Target: Monooxygenase, from Mesorhizobium

Target sequence: MLTALLFRFPFPGPWGKELTEAARGLARDIATEPGLVWKIWLEDQAAGHAGGIYLFENAADAERYREKHERRLSAMRLSGVTANAFCVNSELSVLTMAGAALEYDPEKWEPVFGKDHAPIRR

Starting minibinder sequence: SAEERIEFYAGKFEEALAAGAKSQELASKINFFVLANIVAADQSDDPELVALYEETLESLFEKLDAVQ

Predicted structure:
Amino acid sequence: MLTALLFRFPFPGPWGKELTEAARGLARDIATEPGLVWKIWLEDQAAGHAGGIYLFENAADAERYREKHERRLSAMRLSGVTANAFCVNSELSVLTMAGAALEYDPEKWEPVFGKDHAPIRR
Amino acid sequence: SAEERIEFYAGKFEEALAAGAKSQELASKINFFVLANIVAADQSDDPELVALYEETLESLFEKLDAVQ
Repeated sequence: MLTALLFRFPFPGPWGKELTEAARGLARDIATEPGLVWKIWLEDQAAGHAGGIYLFENAADAERYREKHERRLSAMRLSGVTANAFCVNSELSVLTMAGAALEYDPEKWEPVFGKDHAPIRR
Repeated sequence: SAEERIEFYAGKFEEALAAGAKSQELASKINFFVLANIVAADQSDDPELVALYEETLESLFEKLDAVQ
């Protein structure tokens, strides 16, 4: 079952272009995460928070990633992390996707599963 | 090289420290260091590289703590 994972945490920066430059390698690595369909990277500099909205193919992969990412954030000494998983209502979600199919630009979607991080890998 | 990347981003922290940056900016520079290096460190089979990353990160946090 498709599973959404929502992360949010206090974050002192970097922001914007600096965040993009710093995190590009991590973003490419996250794109190879088993079961990940996509991630939307979130930032709110005014409130001092960062986060992400993830879509996973199943709950097990979402839970595995949640633990991995929480450990990463803890190693950065980031506290106050919230990470919640939700079952996706696929029938409703499709109705609001307004022609947004993975086929519209597959090069922008991180299921480049020809890498050594195949989606069925742990 | 992965060592050069570690030194480069640790250097960004040191520049800010020498310039008198406040603790929030220094914490941001530590995040910059981690984000730029964590994948290479996690995927490395080289224990010396992993140790360099971990020791550098610990050093940055110690310096941040000393400013607070």

All structures here are computed models of binder and target together, and all outcomes are predictions rather than measurements.

## Round 1

Q: What does p.Asp42Glu, in helix 2 of the starting binder, do?

A: The modelled interface improves, and this variant becomes the current lead. Asp42 has no stable partner, whereas Glu42 forms a salt bridge with target Arg72. The extra methylene probably gives the carboxylate the reach it needs, although it also lies near the like charge of target Asp29. Elsewhere, binder Phe32 gains contact with target Pro14.

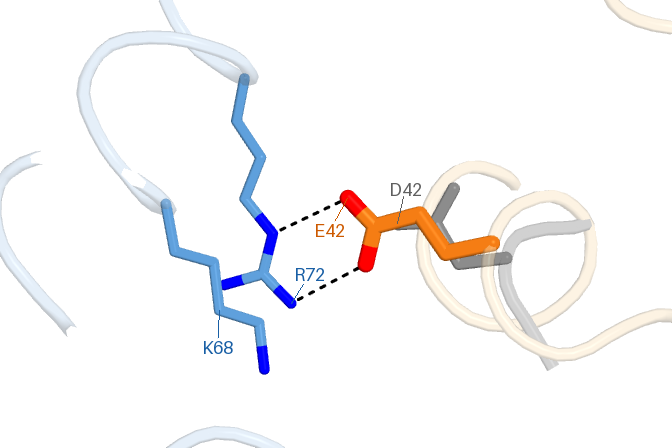
The change p.Asp42Glu, with the old side chain in gray, the new one in orange, and target Lys68 and Arg72 in blue. These views use one predicted model apiece and draw its polar contacts as dashes; some don't hold up in repeat predictions, and the text doesn't count them.

## Round 2

Q: How does the current lead respond to p.Ala27Val in helix 2?

A: The predicted effect is strongly negative, and the change is dropped. Both alanine and valine rest against target Pro12, so the contacts alone do not explain the loss. A plausible reading is that the helix approaches the proline too closely to accommodate a branched side chain.

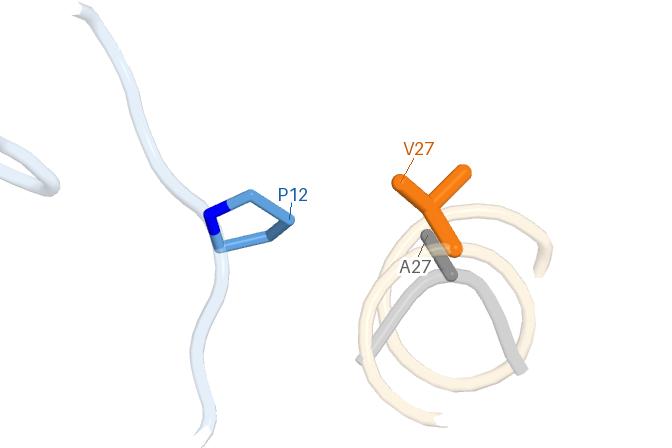
Binder p.Ala27Val beside target Pro12.

## Round 3

Q: In helix 2, p.Asn31Leu trades an amide for a hydrocarbon of similar size. What follows?

A: The modelled interaction gets much weaker, so Asn31 stays. The asparagine lies against target Phe11 and Met76 and forms a hydrogen bond with the backbone of target Gly13. With leucine, the binder has no reliable modelled position on the target. Leucine's side chain cannot form hydrogen bonds, which suggests that filling the space is not enough.

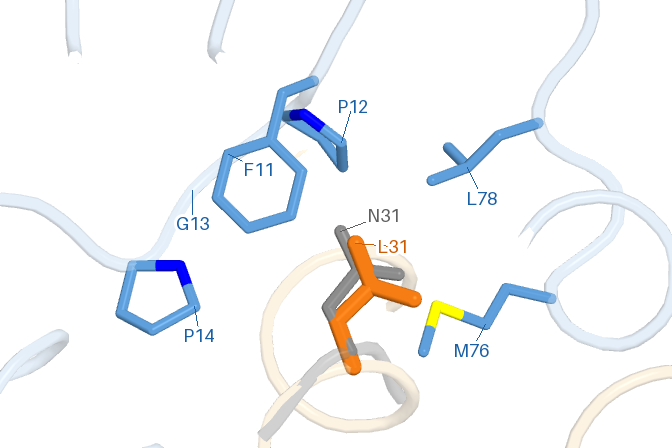
Binder p.Asn31Leu among target Phe11, Pro12, Gly13, Pro14, Met76 and Leu78.

## Round 4

Q: What happens with p.Asn31Thr, which puts a small polar residue at the same position?

A: The modelled interface deteriorates sharply, and the current lead is unchanged. The binder's placement again becomes uncertain, so no new contacts can be trusted. Threonine can form hydrogen bonds, but it is shorter and branches near the backbone, and probably cannot reach target Gly13 as the amide does.

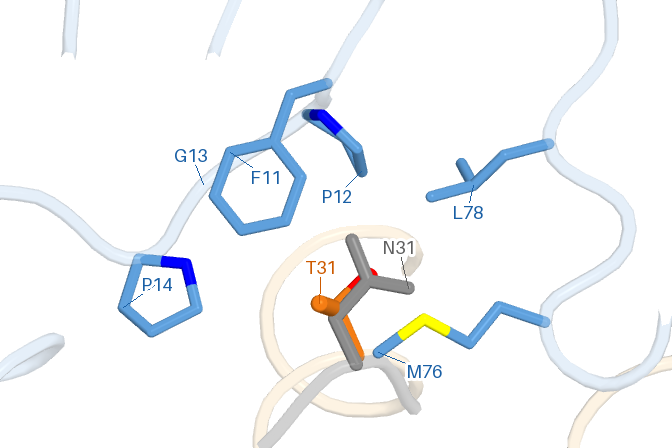
Binder p.Asn31Thr with target Phe11 through Pro14, Met76 and Leu78.

## Round 5

Q: What is the combined effect of p.Ile38Thr in helix 2 and p.Phe61Leu in helix 3?

A: The predicted effect is negative, and neither change is kept. Binder Ile38 leans on target Arg72, while Thr38 only grazes that residue and target Leu26. Binder Phe61 covers target Met76 and Arg77, while Leu61 retains just Arg77. Reduced nonpolar packing is a likely cause, but this round cannot divide the cost between the two changes.

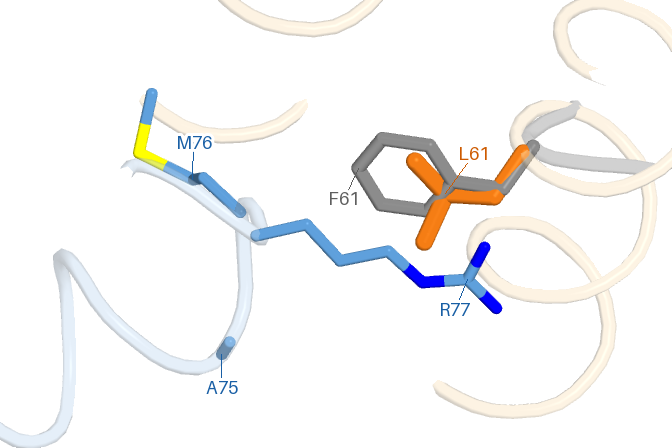
Binder p.Phe61Leu next to target Ala75, Met76 and Arg77.

## Round 6

Q: How does p.Asn31Tyr, bringing an aromatic ring and a hydroxyl to helix 2, fare?

A: The modelled interaction becomes far weaker, and Asn31 is retained. No dependable arrangement of the complex emerges with tyrosine, which is probably too large for the space by target Phe11, Gly13 and Met76. Together, the leucine, threonine and tyrosine variants suggest that this site needs both the size and the hydrogen-bonding geometry of asparagine.

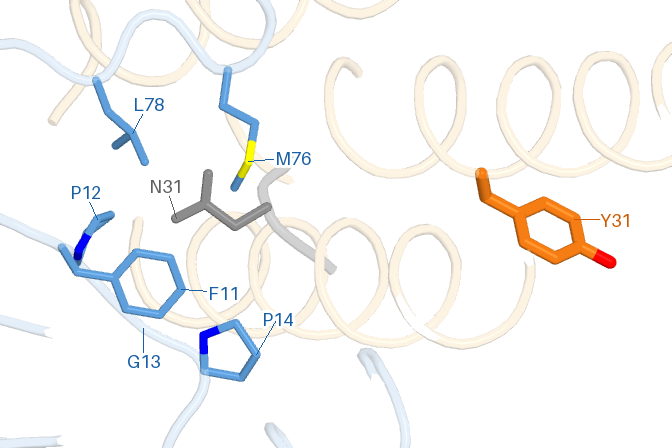
The p.Asn31Tyr variant laid onto the current lead's pose, with target Phe11 through Pro14, Met76 and Leu78.

## Round 7

Q: What comes of reversing a charge in helix 1 with p.Glu3Arg?

A: The predicted effect is positive, and Arg3 joins Glu42 in the current lead. Neither glutamate nor arginine at this position keeps any lasting contact with the target, although binder Phe32 now also meets target Glu18. Longer-range electrostatics or a small shift of the helices might contribute, but no direct contact at the changed position explains the gain.

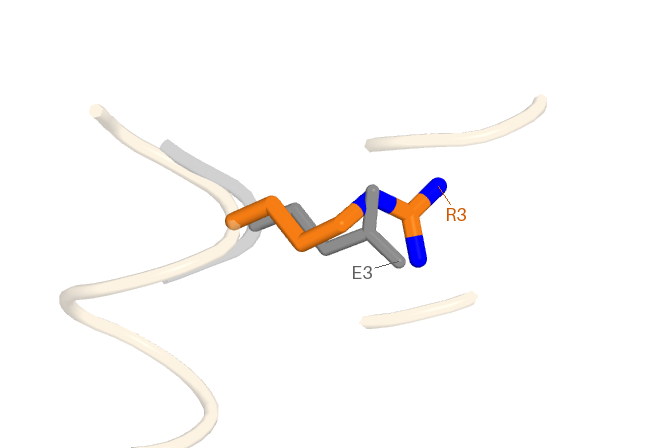
Binder p.Glu3Arg, with no target residue near enough to be drawn.

## Round 8

Q: What does p.Gln24Tyr do, early in helix 2?

A: The modelled interface deteriorates, so Gln24 remains. Both side chains make only glancing contact with target Pro12. The ring adds bulk without adding any evident packing, but the contacts leave the reason for the decline open.

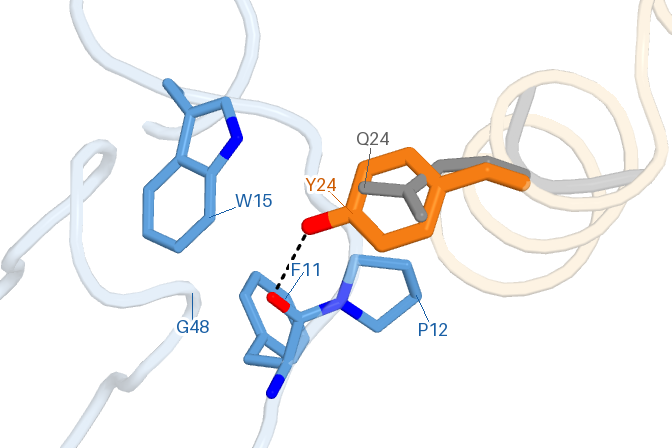
Binder p.Gln24Tyr with target Phe11, Pro12, Trp15 and Gly48.

## Round 9

Q: How does the binder fare with both p.Phe32Ser in helix 2 and p.Leu64Tyr in helix 3?

A: The modelled interaction gets stronger, and both changes enter the current lead. Binder Phe32 lies across target Pro14, Glu18, Glu21 and Ala22, whereas Ser32 just brushes Pro14, Glu18 and Ala22. Binder Leu64 skims target Arg77, and Tyr64 has no consistent partner.

The new contacts appear elsewhere: binder Tyr9 reaches target Ala22, and binder Leu35 adds target Pro14 and Met76. Removing the bulky ring at position 32 may let its neighbours settle closer, but neither change is tested alone, so the credit belongs to the pair.

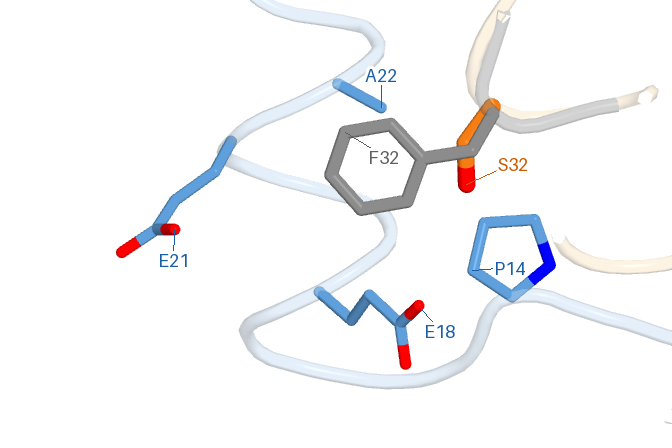
Binder p.Phe32Ser facing target Pro14, Glu18, Glu21 and Ala22.

## Round 10

Q: Together, p.Ile38Ser and p.Glu42Asp shorten two side chains in helix 2. What is the result?

A: The predicted effect is about neutral, and the current lead keeps Ile38 and Glu42. The isoleucine's packing and the glutamate's salt bridge, both with target Arg72, disappear, and neither replacement holds a target contact. The contacts do not explain why this costs so little, given round 1. They do suggest that engaging Arg72 is dispensable in this version of the binder.

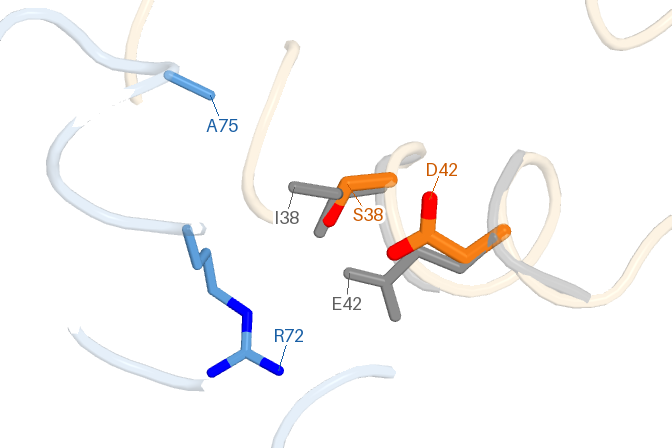
Binder p.Ile38Ser and p.Glu42Asp near target Arg72 and Ala75.

## Round 11

Q: What happens when p.Asp65Glu lengthens an acidic side chain in helix 3?

A: The modelled interaction stays about as strong, and the change is not adopted. Asp65 forms a salt bridge with target Arg77, while Glu65 finds no steady partner. The bridge may be worth little overall, as is common for charge pairs that compete with water.

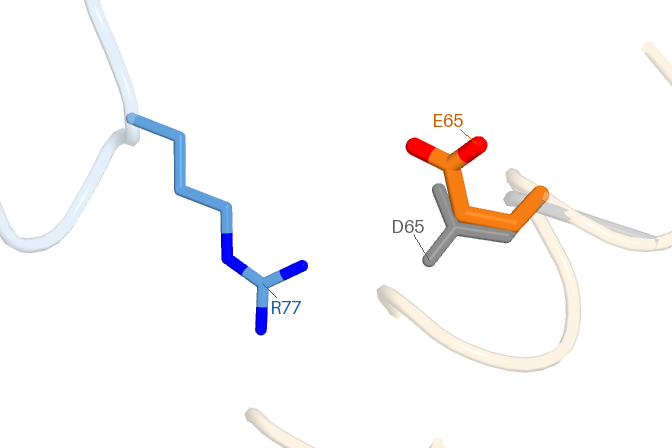
Binder p.Asp65Glu beside target Arg77.

## Round 12

Q: How does p.Gln43Met in helix 2 affect the complex?

A: The modelled interface fares much the same, so Gln43 stays. Glutamine forms a hydrogen bond with target Asp29, which methionine only lightly touches. Losing that bond without a clear penalty implies that it contributes little.

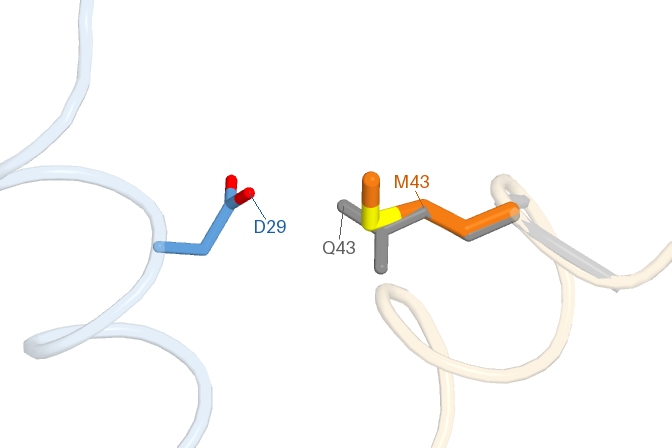
Binder p.Gln43Met opposite target Asp29.

## Round 13

Q: What is the effect of p.Ile38Val, which trims one carbon from a helix 2 side chain?

A: The predicted effect is negligible, and the current lead stands. Isoleucine's packing against target Arg72 fades to a faint contact with valine. This agrees with round 10 and hints that p.Phe61Leu is the costlier change in round 5, though that remains an inference.

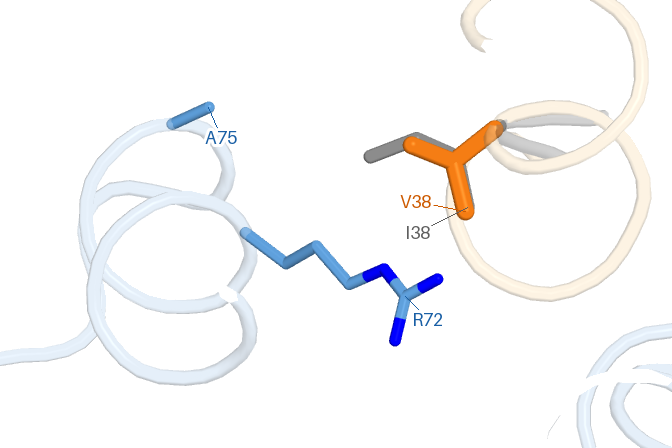
Binder p.Ile38Val with target Arg72 and Ala75.

## Round 14

Q: What does an aromatic residue do late in helix 2, as in p.Gln43Tyr?

A: The modelled interaction is neither clearly stronger nor weaker, and Gln43 is kept. Tyrosine preserves the hydrogen bond to target Asp29 and also rests against that residue. Since neither this added contact nor the bond lost with methionine matters much, position 43 appears permissive.

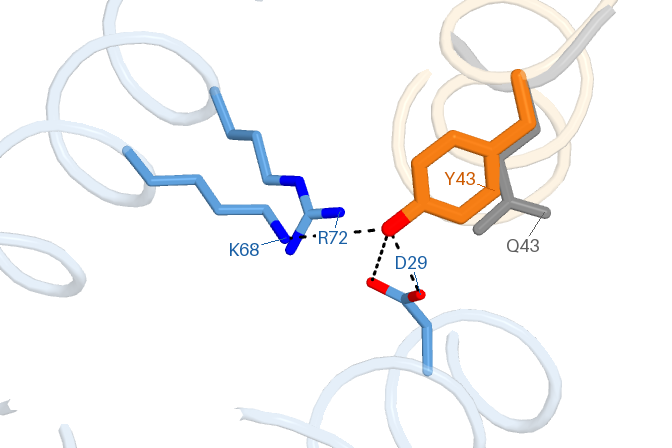
Binder p.Gln43Tyr near target Asp29, Lys68 and Arg72.

## Round 15

Q: How does p.Ala36Val, in the middle of helix 2, compare with the current lead?

A: The predicted effect is roughly neutral, and Ala36 remains. Both residues sit against target Ala22 and share a backbone-to-backbone hydrogen bond with it, which needs no particular side chain. Binder Tyr9 loses its contact with Ala22 at no evident cost. There seems to be more room for valine here than at position 27.

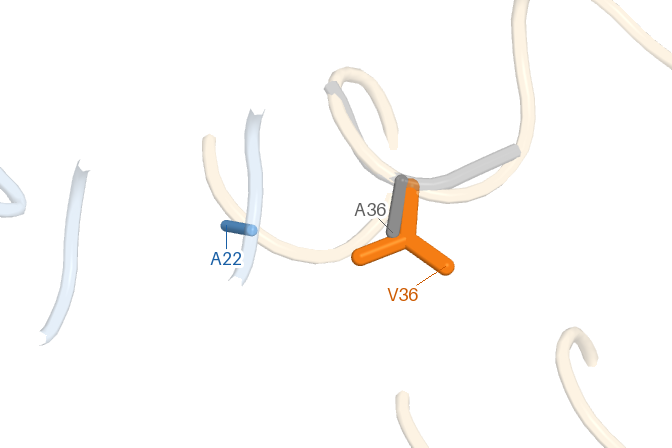
Binder p.Ala36Val beside target Ala22.

## Round 16

Q: In helix 3, p.Phe61Tyr adds a hydroxyl to the ring. What does that do?

A: The modelled interface holds level, and the change is not carried forward. Tyrosine keeps phenylalanine's packing against target Met76 and Arg77 and adds hydrogen bonds to the backbone of target Ala75 and Met76. Those bonds may only repay the cost of taking the polar groups out of water.

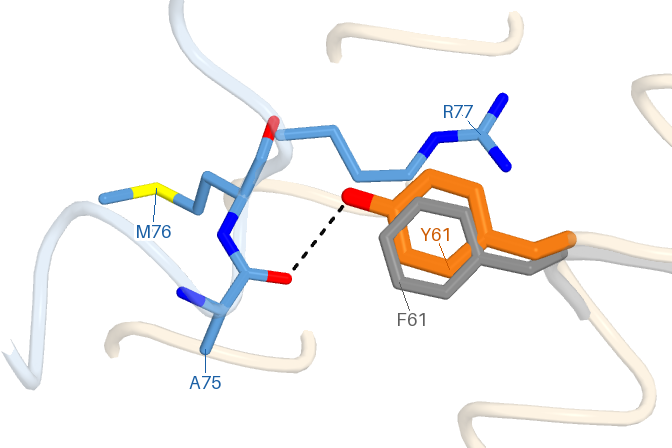
Binder p.Phe61Tyr alongside target Ala75, Met76 and Arg77.

## Round 17

Q: What follows from p.Val34Trp, which offers a larger hydrophobic surface on helix 2?

A: The modelled interaction gets much weaker, so Val34 stays. Either residue contacts target Met76, but with tryptophan, binder Tyr9 leaves target Ala22, binder Lys29 loses its salt bridge to target Glu18, and binder Asn31 parts from target Phe11. Such scattered losses suggest that the large ring levers the binder out of position.

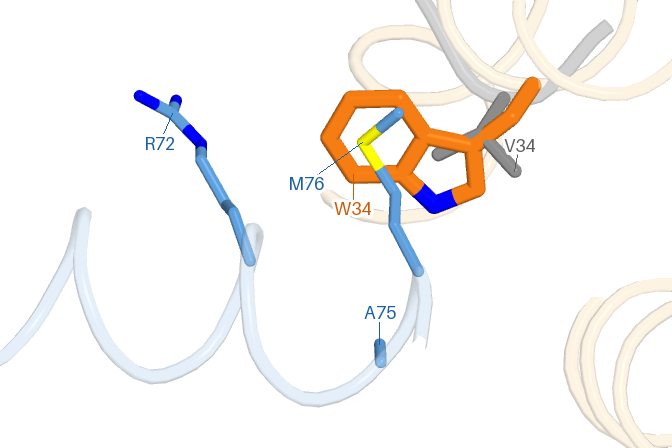
Binder p.Val34Trp with target Arg72, Ala75 and Met76.

## Round 18

Q: What is the outcome of p.Ser28Val in helix 2?

A: The predicted effect is close to nil, and the current lead keeps Ser28. Serine lies against target Gly13, and valine extends this contact to target Pro12 and Pro14. Meanwhile, binder Ala27 loses touch with Pro12, so the gain and loss may cancel.

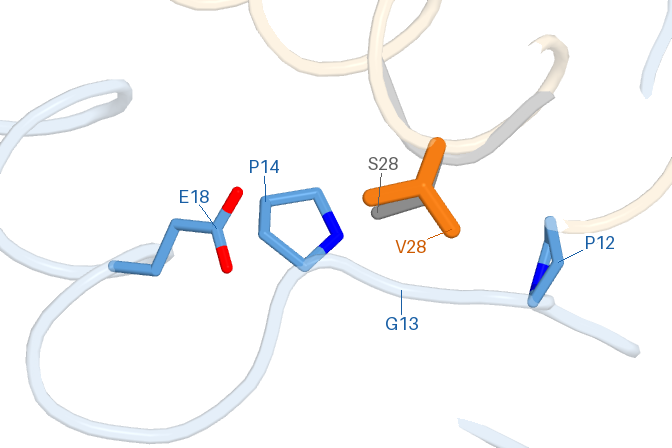
Binder p.Ser28Val near target Pro12, Gly13, Pro14 and Glu18.

## The resulting design

The best design overall is the lead from round 9, carrying p.Glu3Arg, p.Phe32Ser, p.Asp42Glu and p.Leu64Tyr. Its modelled interaction is far stronger than that of the starting binder, and its interface is predicted with confidence.

Final sequence: SARERIEFYAGKFEEALAAGAKSQELASKINSFVLANIVAAEQSDDPELVALYEETLESLFEKYDAVQ

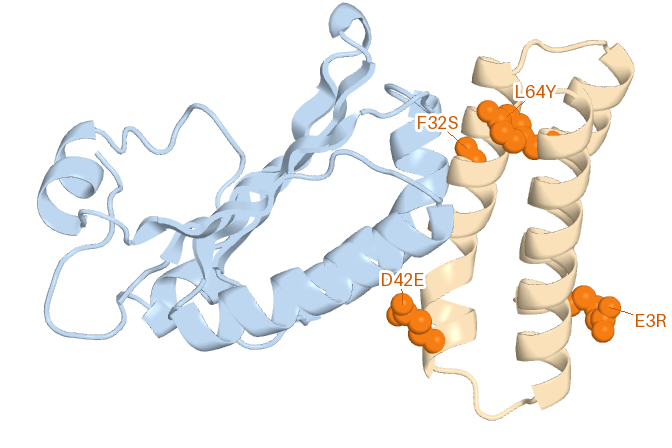
The whole final complex, with the target in pale blue, the binder in pale orange and the side chains that differ from the start as orange spheres.

The predictions favor a binder whose helix 2 fits closely against the target's Phe11 to Pro14 loop and Met76. The most demanding binder positions are 31, where asparagine bonds to the backbone of target Gly13, and 27 and 34, where alanine and valine provide compact nonpolar packing. Binder Leu35 and Val39 extend that surface along the target helix bearing Ala22 and Leu26, though neither is varied. At position 61, either phenylalanine or tyrosine suits target Met76 and Arg77.

The models also favor Arg3, Ser32 paired with Tyr64, and Glu42, although the salt bridges from binder positions 42 and 65 appear dispensable in the final design. Positions 28, 36, 38 and 43 accept some variation, and extra contacts alone bring no assured gain. The predictions argue against replacing Asn31, adding bulk at 27 or 34, placing tyrosine at 24, and combining Thr38 with Leu61.